# Designing a minibinder against a GTA-gp10 family protein

The target is a GTA-gp10 family protein from Rhodobacterales.

Target sequence: MGIAITAKRGGLVEELAGAPRSLILRNGEIERFEDIHGGIFALWDGFYGRGMKPTARQVRDLVALGLVGGGMDDADADRLVGALGPDENLHLYKIANGLIGVAFMPDTAEGGGDEVDPDADSPDEKKTDPALGE

Starting binder sequence: MAVELSEEEVREILSRPRVKRTLAEAARYVKFSLGSDPIDPDDLSDEDKEFIRGIAKQIYWLMRRYGGLNVSESFADDLYEAILEYAKER

This is the structural model for those sequences.
Amino acid sequence: MGIAITAKRGGLVEELAGAPRSLILRNGEIERFEDIHGGIFALWDGFYGRGMKPTARQVRDLVALGLVGGGMDDADADRLVGALGPDENLHLYKIANGLIGVAFMPDTAEGGGDEVDPDADSPDEKKTDPALGE
Amino acid sequence: MAVELSEEEVREILSRPRVKRTLAEAARYVKFSLGSDPIDPDDLSDEDKEFIRGIAKQIYWLMRRYGGLNVSESFADDLYEAILEYAKER
């Protein structure tokens, strides 16, 4: 398997329609969402119980825009999401929330395998605080 | 089943640069959404606390699923408290 789909910084990889899909919300996708649905911060608040909960249309459009940001053309993204039945809506809700979360907080999705030990990252003695220089 | 973290393990994870940046971003969003900077934890309603706990749980889910942090769900409580600590600062 030389071609694995891995999440880009700020994005997710999730299984949709039987295959792993790359999803990312960049500024262009966010602007397109807001042109139709209103402010993305108000929507994000709704995922956590402030204001109105996101609608199924908002959730589905956000996922489709995530697929576009991940490289899928618009027609294919709309077709993919449009073919998913209502029984997928709770899964799509989780993905849509995660797309906003990782776009705004991309370090949540940083891979763990290459993570440097914070205490060992100062071989040059650049720290001024002996316990907490990071 | 996931293993409960010791206080030392929690402190180590919360001190990692990527986790610190995430906590700072989350605290900024909380301040923005609640319209208060700094946040006084003693002034938070139950609804405000649930909002912040929801954000902490989402950060936990993203870190667990995508961030290589294979820890128990109780770590979301530690994230909640950490977000509050960051949000207490201007």
């Amino acid at each position: 398997m030389g071609i694995a789909i891995t999440a880009k910084r700020g994005g997710l990889v999730e299984e949709l329609a039987g295959a792993p899909r790359s999803l990312i919300l960049r500024n262009g996708e966010i602007e397109r969402f807001e042109d139709i649905h209103g402010g993305i911060f108000a929507l994000w608040d709704g995922f956590y119980g402030r204001g109105m909960k996101p609608t199924a249309r908002q959730v589905r459009d956000l996922v489709a825009l995530g697929l576009v940001g991940g490289g899928m053309d618009d027609a294919d993204a709309d077709r993919l999401v449009g073919a998913l039945g209502p029984d997928e809506n709770l899964h799509l809700y989780k993905i849509a929330n995660g797309l906003i979360g990782v776009a705004f907080m991309p370090d949540t999705a940083e891979g763990g395998g290459d993570e440097v030990d914070p205490d060992a990252d100062s071989p040059d003695e650049k720290k001024t605080d002996p316990a907490l220089g990071e | 089943m996931a293993v409960e973290l010791s206080e030392e393990e929690v402190r180590e994870i919360l001190s990692r640069p990527r986790v610190k940046r995430t906590l700072a971003e989350a605290a900024r969003y909380v301040k923005f959404s609640l319209g208060s900077d700094p946040i006084d934890p003693d002034d938070l309603s139950d609804e405000d606390k649930e909002f912040i706990r929801g954000i902490a749980k989402q950060i936990y889910w993203l870190m667990r699923r995508y961030g290589g942090l294979n820890v128990s769900e109780s770590f979301a409580d530690d994230l909640y408290e950490a977000i509050l600590e960051y949000a207490k600062e201007r």

All structures and outcomes here are computed predictions, not experimental measurements.

1. The binder's Gln58, in helix 3, rests against target Tyr48 and Asn97 and hydrogen-bonds to the Asn97 backbone. Would Q58H hurt the binder's grip? No, it is predicted to improve it. His58 keeps the packing and hydrogen-bonds to both residues, so a rigid polar ring seems to suit this site. This variant becomes the parent sequence, on which further changes are made.

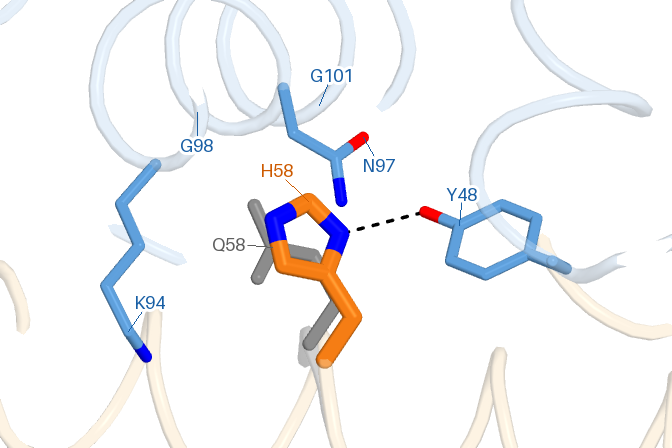
Q58H near target Tyr48 and Asn97, with the old side chain gray, the new one orange and target residues blue. Each close-up shows one of several predicted models, with close polar atoms joined by dashes; the discussion ignores those that don't recur across predictions.

2. Binder Arg21, in helix 2, forms a salt bridge with target Asp107. With R21H, would the binder hold on more firmly? No, less firmly, according to the prediction. His21 hydrogen-bonds to Asp107, but a shorter, mostly neutral side chain probably cannot replace the charge pairing. Arg21 stays.

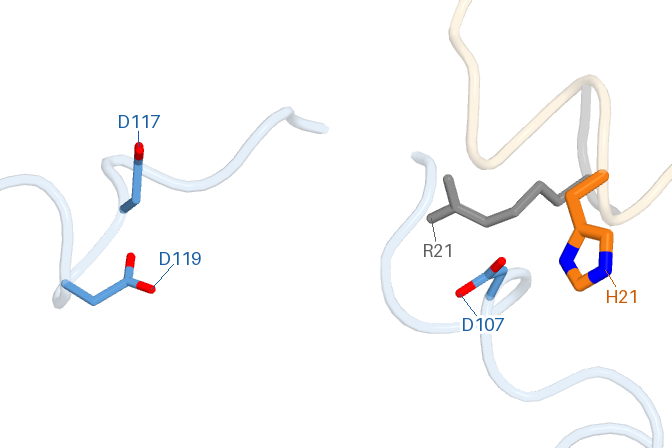
R21H with target Asp107, Asp117 and Asp119.

3. Binder Arg18, in helix 2, lies against target Asp107 and Glu110, while Ile59, in helix 3, touches target Met105. Will R18D/I59L let the binder engage more strongly? No, predicted binding is far weaker. Leu59 still meets Met105, but Asp18 hardly reaches the target, the binder shifts, and its His58 loses the hydrogen bond to target Tyr48. Repulsion between acidic side chains is plausible, though neither change is tested alone. Both are dropped.

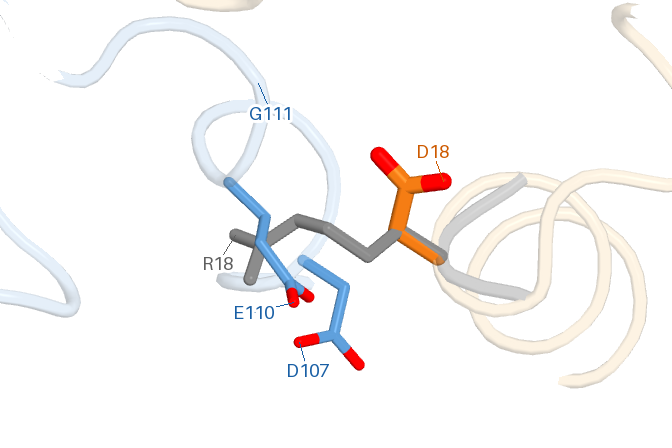
R18D near target Asp107 and Glu110, with the old binder overlaid on the new pose.

4. Binder Glu12, in helix 1, has no lasting target contact, and Glu25, in helix 2, leans on target Met105. Would E12R/E25I weaken the grip? No, the modelled grip improves. Arg12 stays out of contact, and Ile25 packs against Met105. A nonpolar neighbor may suit methionine better, although the pair also makes the binder less negative toward an acidic target. Both join the parent sequence.

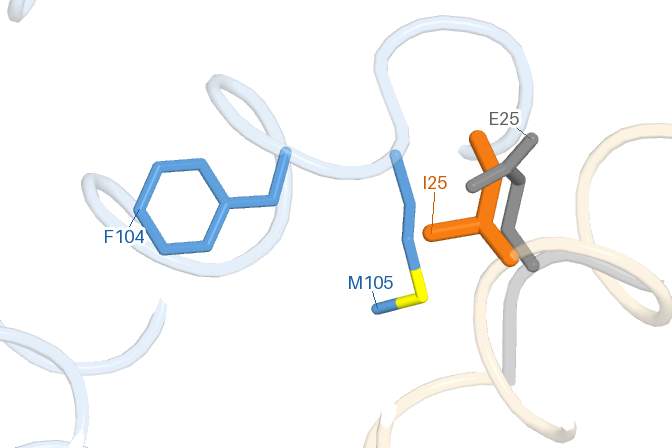
E25I beside target Phe104 and Met105.

5. Binder Phe32, in helix 2, contacts target Phe41, while Gly54, in helix 3, only grazes target Tyr48. Would F32M/G54N give a firmer hold? Yes, a firmer hold is predicted. The binder repositions, Met32 keeps the Phe41 contact, and Asn54 packs against Tyr48 and hydrogen-bonds to its backbone. That bond may help, but the two contributions cannot be separated. Both are carried forward.

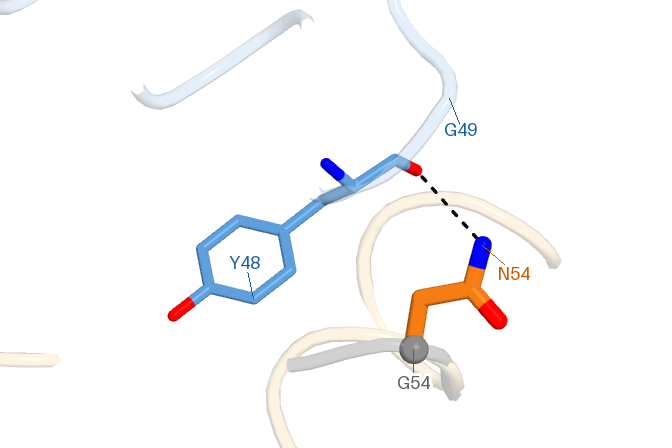
G54N beside target Tyr48 and Gly49.

6. Binder Leu34, in helix 2, just brushes target Arg50. Will L34E strengthen the engagement? No, computed binding is about the same. Glu34 forms a salt bridge with Arg50, perhaps gaining little because water competes for both charges. The parent sequence stands.

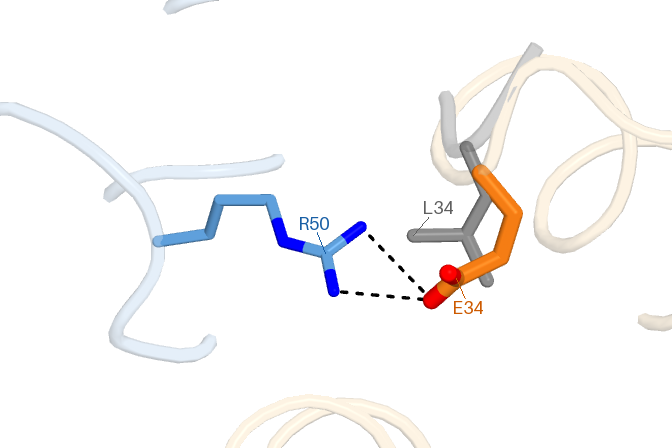
L34E beside target Arg50.

7. Binder Ile25 touches target Met105, and Met63, in helix 3, touches target Thr108. Would I25W/M63Y hurt the grip? Yes, it is expected to weaken binding. Trp25 reaches target Trp44, Phe104 and Met105 and hydrogen-bonds to the Phe104 backbone, while Tyr63 stays on Thr108. The added contacts do not explain the loss, though a shift in pose hints that the bulkier pair fits awkwardly. Neither is kept.

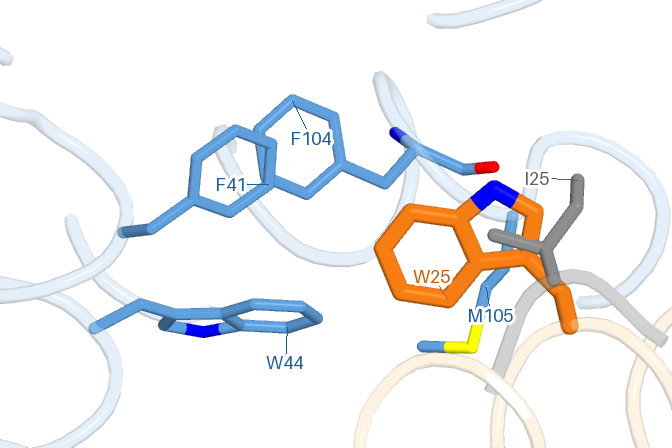
I25W among target Phe41, Trp44, Phe104 and Met105.

8. Binder Ile13, in helix 1, makes no stable target contact, while Ile55, in helix 3, sits against target Tyr48. With I13H/I55Q, would the binder hold on more firmly? No, about as firmly as before in the prediction. His13 finds no partner and Gln55 still meets Tyr48, suggesting that this contact tolerates a polar side chain. The parent sequence is unchanged.

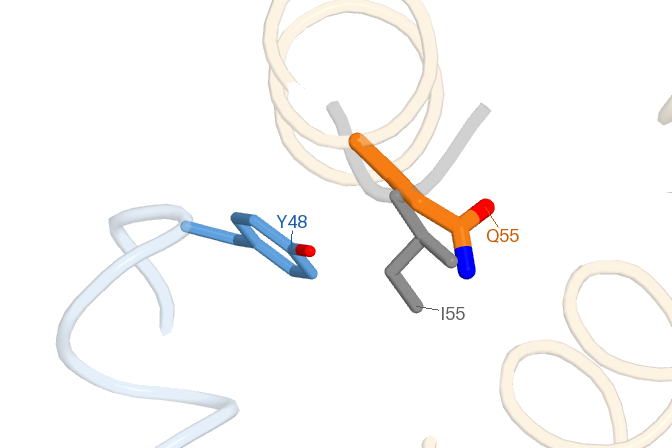
I55Q beside target Tyr48.

9. Binder Thr22, in helix 2, touches target Met105 and Thr108. Binder Tyr66, in helix 3, lies against target Leu12, Glu14 and Ala109 and hydrogen-bonds to Glu14. Will T22A/Y66M let the binder engage more strongly? No, far less strongly, as modelled. In a shifted pose, Ala22 touches target Asp107 instead, and Met66 keeps only Leu12 and Ala109. Losing the threonine's packing, the tyrosine's hydrogen bond or both could be responsible. The pair is discarded.

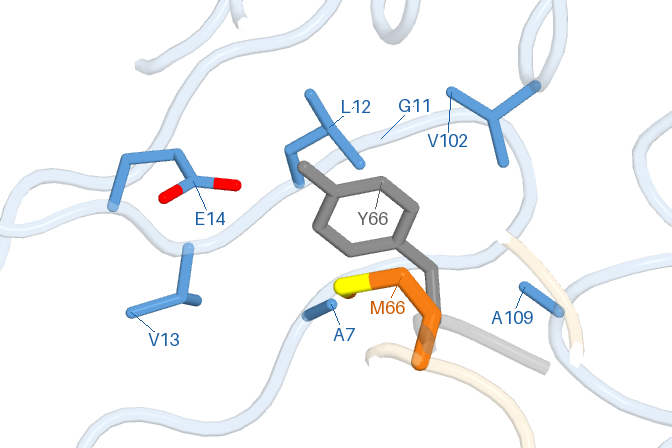
Y66M near target Leu12, Glu14 and Ala109.

10. Binder Leu62, in helix 3, nestles against target Gly98, Gly101 and Thr108, while Leu69, in a loop, has no regular partner. Would L62I/L69R loosen the grip? Yes, predicted binding weakens. The binder moves, Ile62 trades Gly98 for target Val102 and Ala109, and binder Met63 leaves Thr108. Arg69 only skims target Asp121. Isoleucine branches near the backbone and may fit the flat glycine surface less well, though either change could be at fault. Both leucines stay.

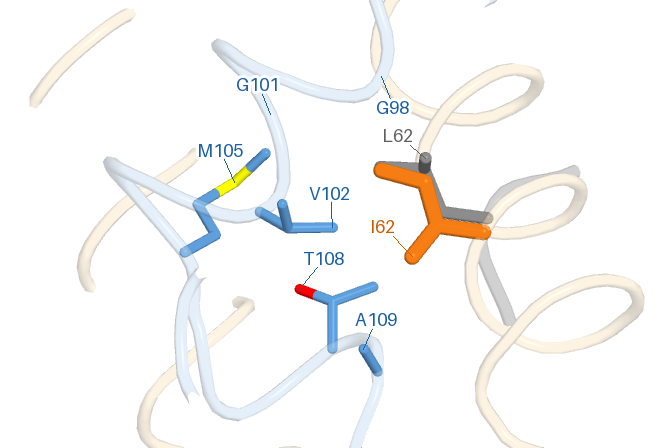
L62I near target Gly98, Gly101, Val102 and Thr108.

11. The binder's loop residues Arg16 and Asn70 both graze target Val116, and Arg16 also grazes target Asp117. Would R16N/N70W make the hold firmer? No, the computed hold is about the same. The pose shifts, with Asn16 faintly touching the target's C-terminal end and Trp70 meeting target Lys127. This tail is probably flexible, so contacts there may be worth little. Neither change is adopted.

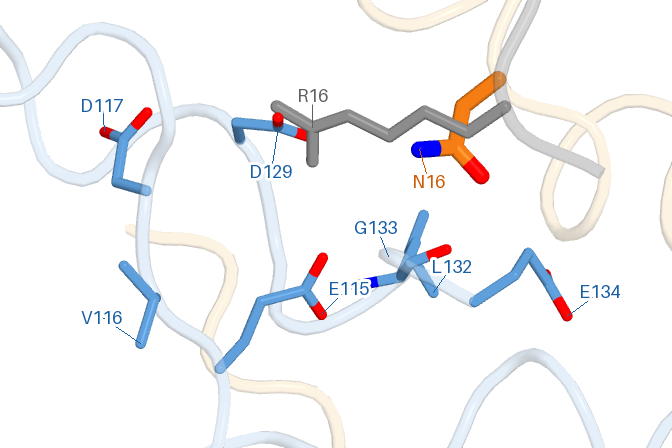
R16N with target Val116, Asp117, Leu132 and Glu134.

12. In binder helix 3, Phe51 packs against target Asp45, Tyr48 and Arg50, and Trp61 against target Lys94. Will F51R/W61D make the binder engage more strongly? No, far weaker binding is predicted. Arg51 forms a salt bridge with Asp45 but sits near the positive Arg50, and Asp61 makes no lasting contact. The binder shifts, and its Tyr29 and Met32 lose contacts too. Charged groups seem to be poor substitutes for this pair of broad rings, and both changes are rejected.

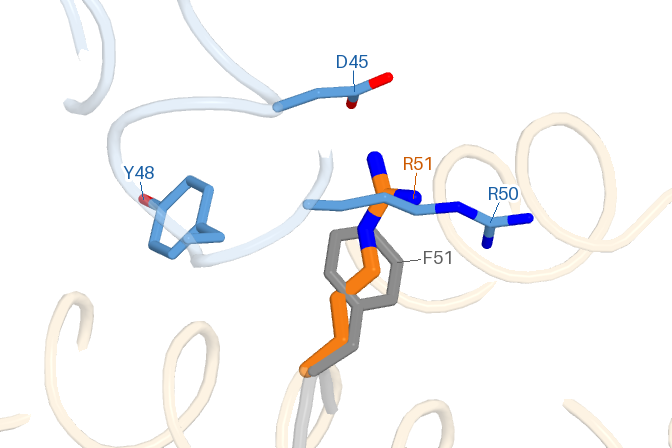
F51R near target Asp45, Tyr48 and Arg50, with the old binder overlaid on the new pose.

13. Binder Arg16 lightly touches target Val116 and Asp117, while His58 hydrogen-bonds to target Tyr48 and Asn97. Would R16N/H58I hurt the grip? Yes, the modelled grip is much weaker. Asn16 has no steady partner, and Ile58 packs against both residues without hydrogen bonds. Those lost bonds are the likelier cause, since R16N is tolerated in step 11, though it is paired there too. The parent sequence is retained.

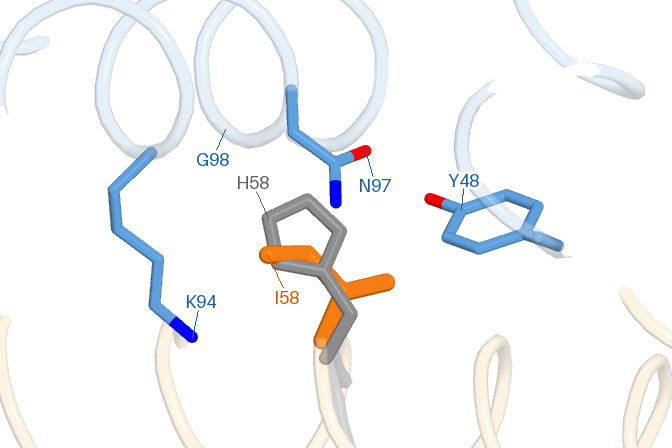
H58I near target Tyr48 and Asn97, with the old binder overlaid on the new pose.

14. Binder Ile13 lies outside the interface. With I13K, would the binder hold on more firmly? No, it is expected to hold about as firmly. Lys13 forms a salt bridge with target Asp119, again in the tail, where mobility may limit the benefit. Ile13 stays.

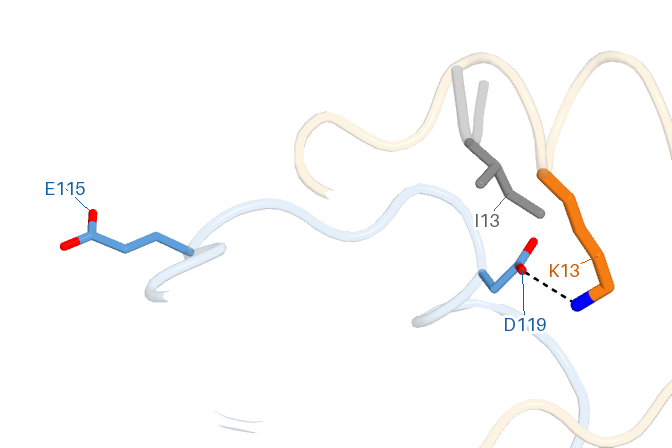
I13K with target Glu115 and Asp119.

15. Neither binder Arg11, in helix 1, nor Val19, in helix 2, consistently touches the target. Will R11E/V19I strengthen the engagement? No, it is predicted to be about as strong, presumably because the new side chains also stay out of contact. Neither is carried forward.

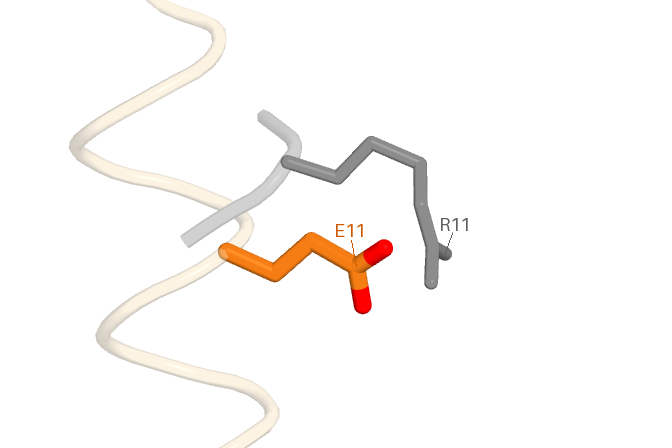
R11E, with no target residue near enough to draw.

16. Binder Ile55 rests on target Tyr48, and Asn70 brushes target Val116. Would I55M/N70Q hurt the grip? No, computed binding holds steady. Met55 additionally reaches target Trp44 and Met105, while Gln70 has no stable contact. Binder Tyr29 loses its packing against Tyr48, which may offset any gain. The parent sequence stands.

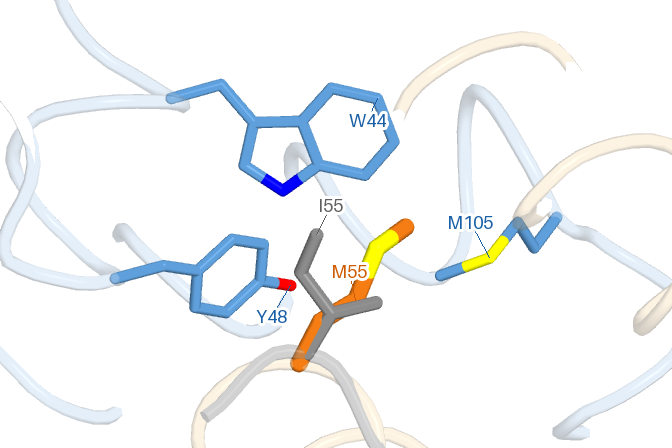
I55M among target Trp44, Tyr48 and Met105.

The best design is the parent sequence from step 5. It carries E12R/E25I/F32M/G54N/Q58H and is predicted to bind far better than the start, with a confidently modelled interface.

Final binder sequence: MAVELSEEEVRRILSRPRVKRTLAIAARYVKMSLGSDPIDPDDLSDEDKEFIRNIAKHIYWLMRRYGGLNVSESFADDLYEAILEYAKER

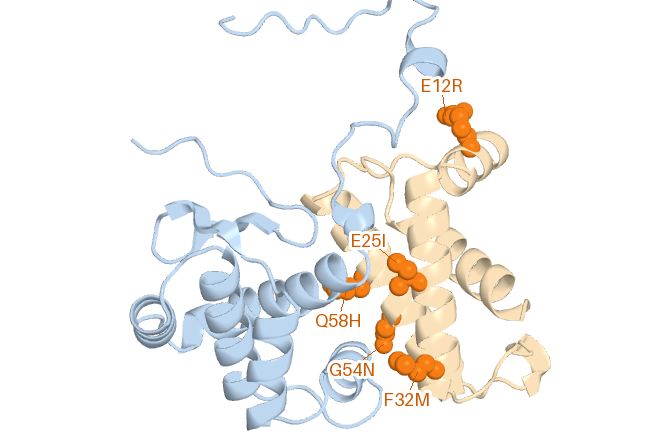
The final complex, with the target pale blue, the binder pale orange and the changed side chains as orange spheres.

The predictions favor an interface carried by binder helices 2 and 3. Around target Tyr48 and Asn97, they favor side chains that both pack and hydrogen-bond, most clearly binder His58 and possibly Asn54. Facing target Asp107, they favor arginine at binder position 21 and probably 18. Paired changes, which give less certain evidence, support keeping the binder's aromatic Phe51, Trp61 and Tyr66, its small polar Thr22, and its medium-sized nonpolar Ile25, Met32, Leu62 and Met63. Binder Tyr29, Ser33, Asp48 and Arg65 also make polar contacts but are never varied.

The predictions argue against an acidic residue facing target Asp107 and Glu110, charges replacing the binder's Phe51 and Trp61 together, paired bulky rings at binder positions 25 and 63, and a purely nonpolar residue at 58. Extra salt bridges at the rim and contacts with the target's tail bring no clear predicted gain.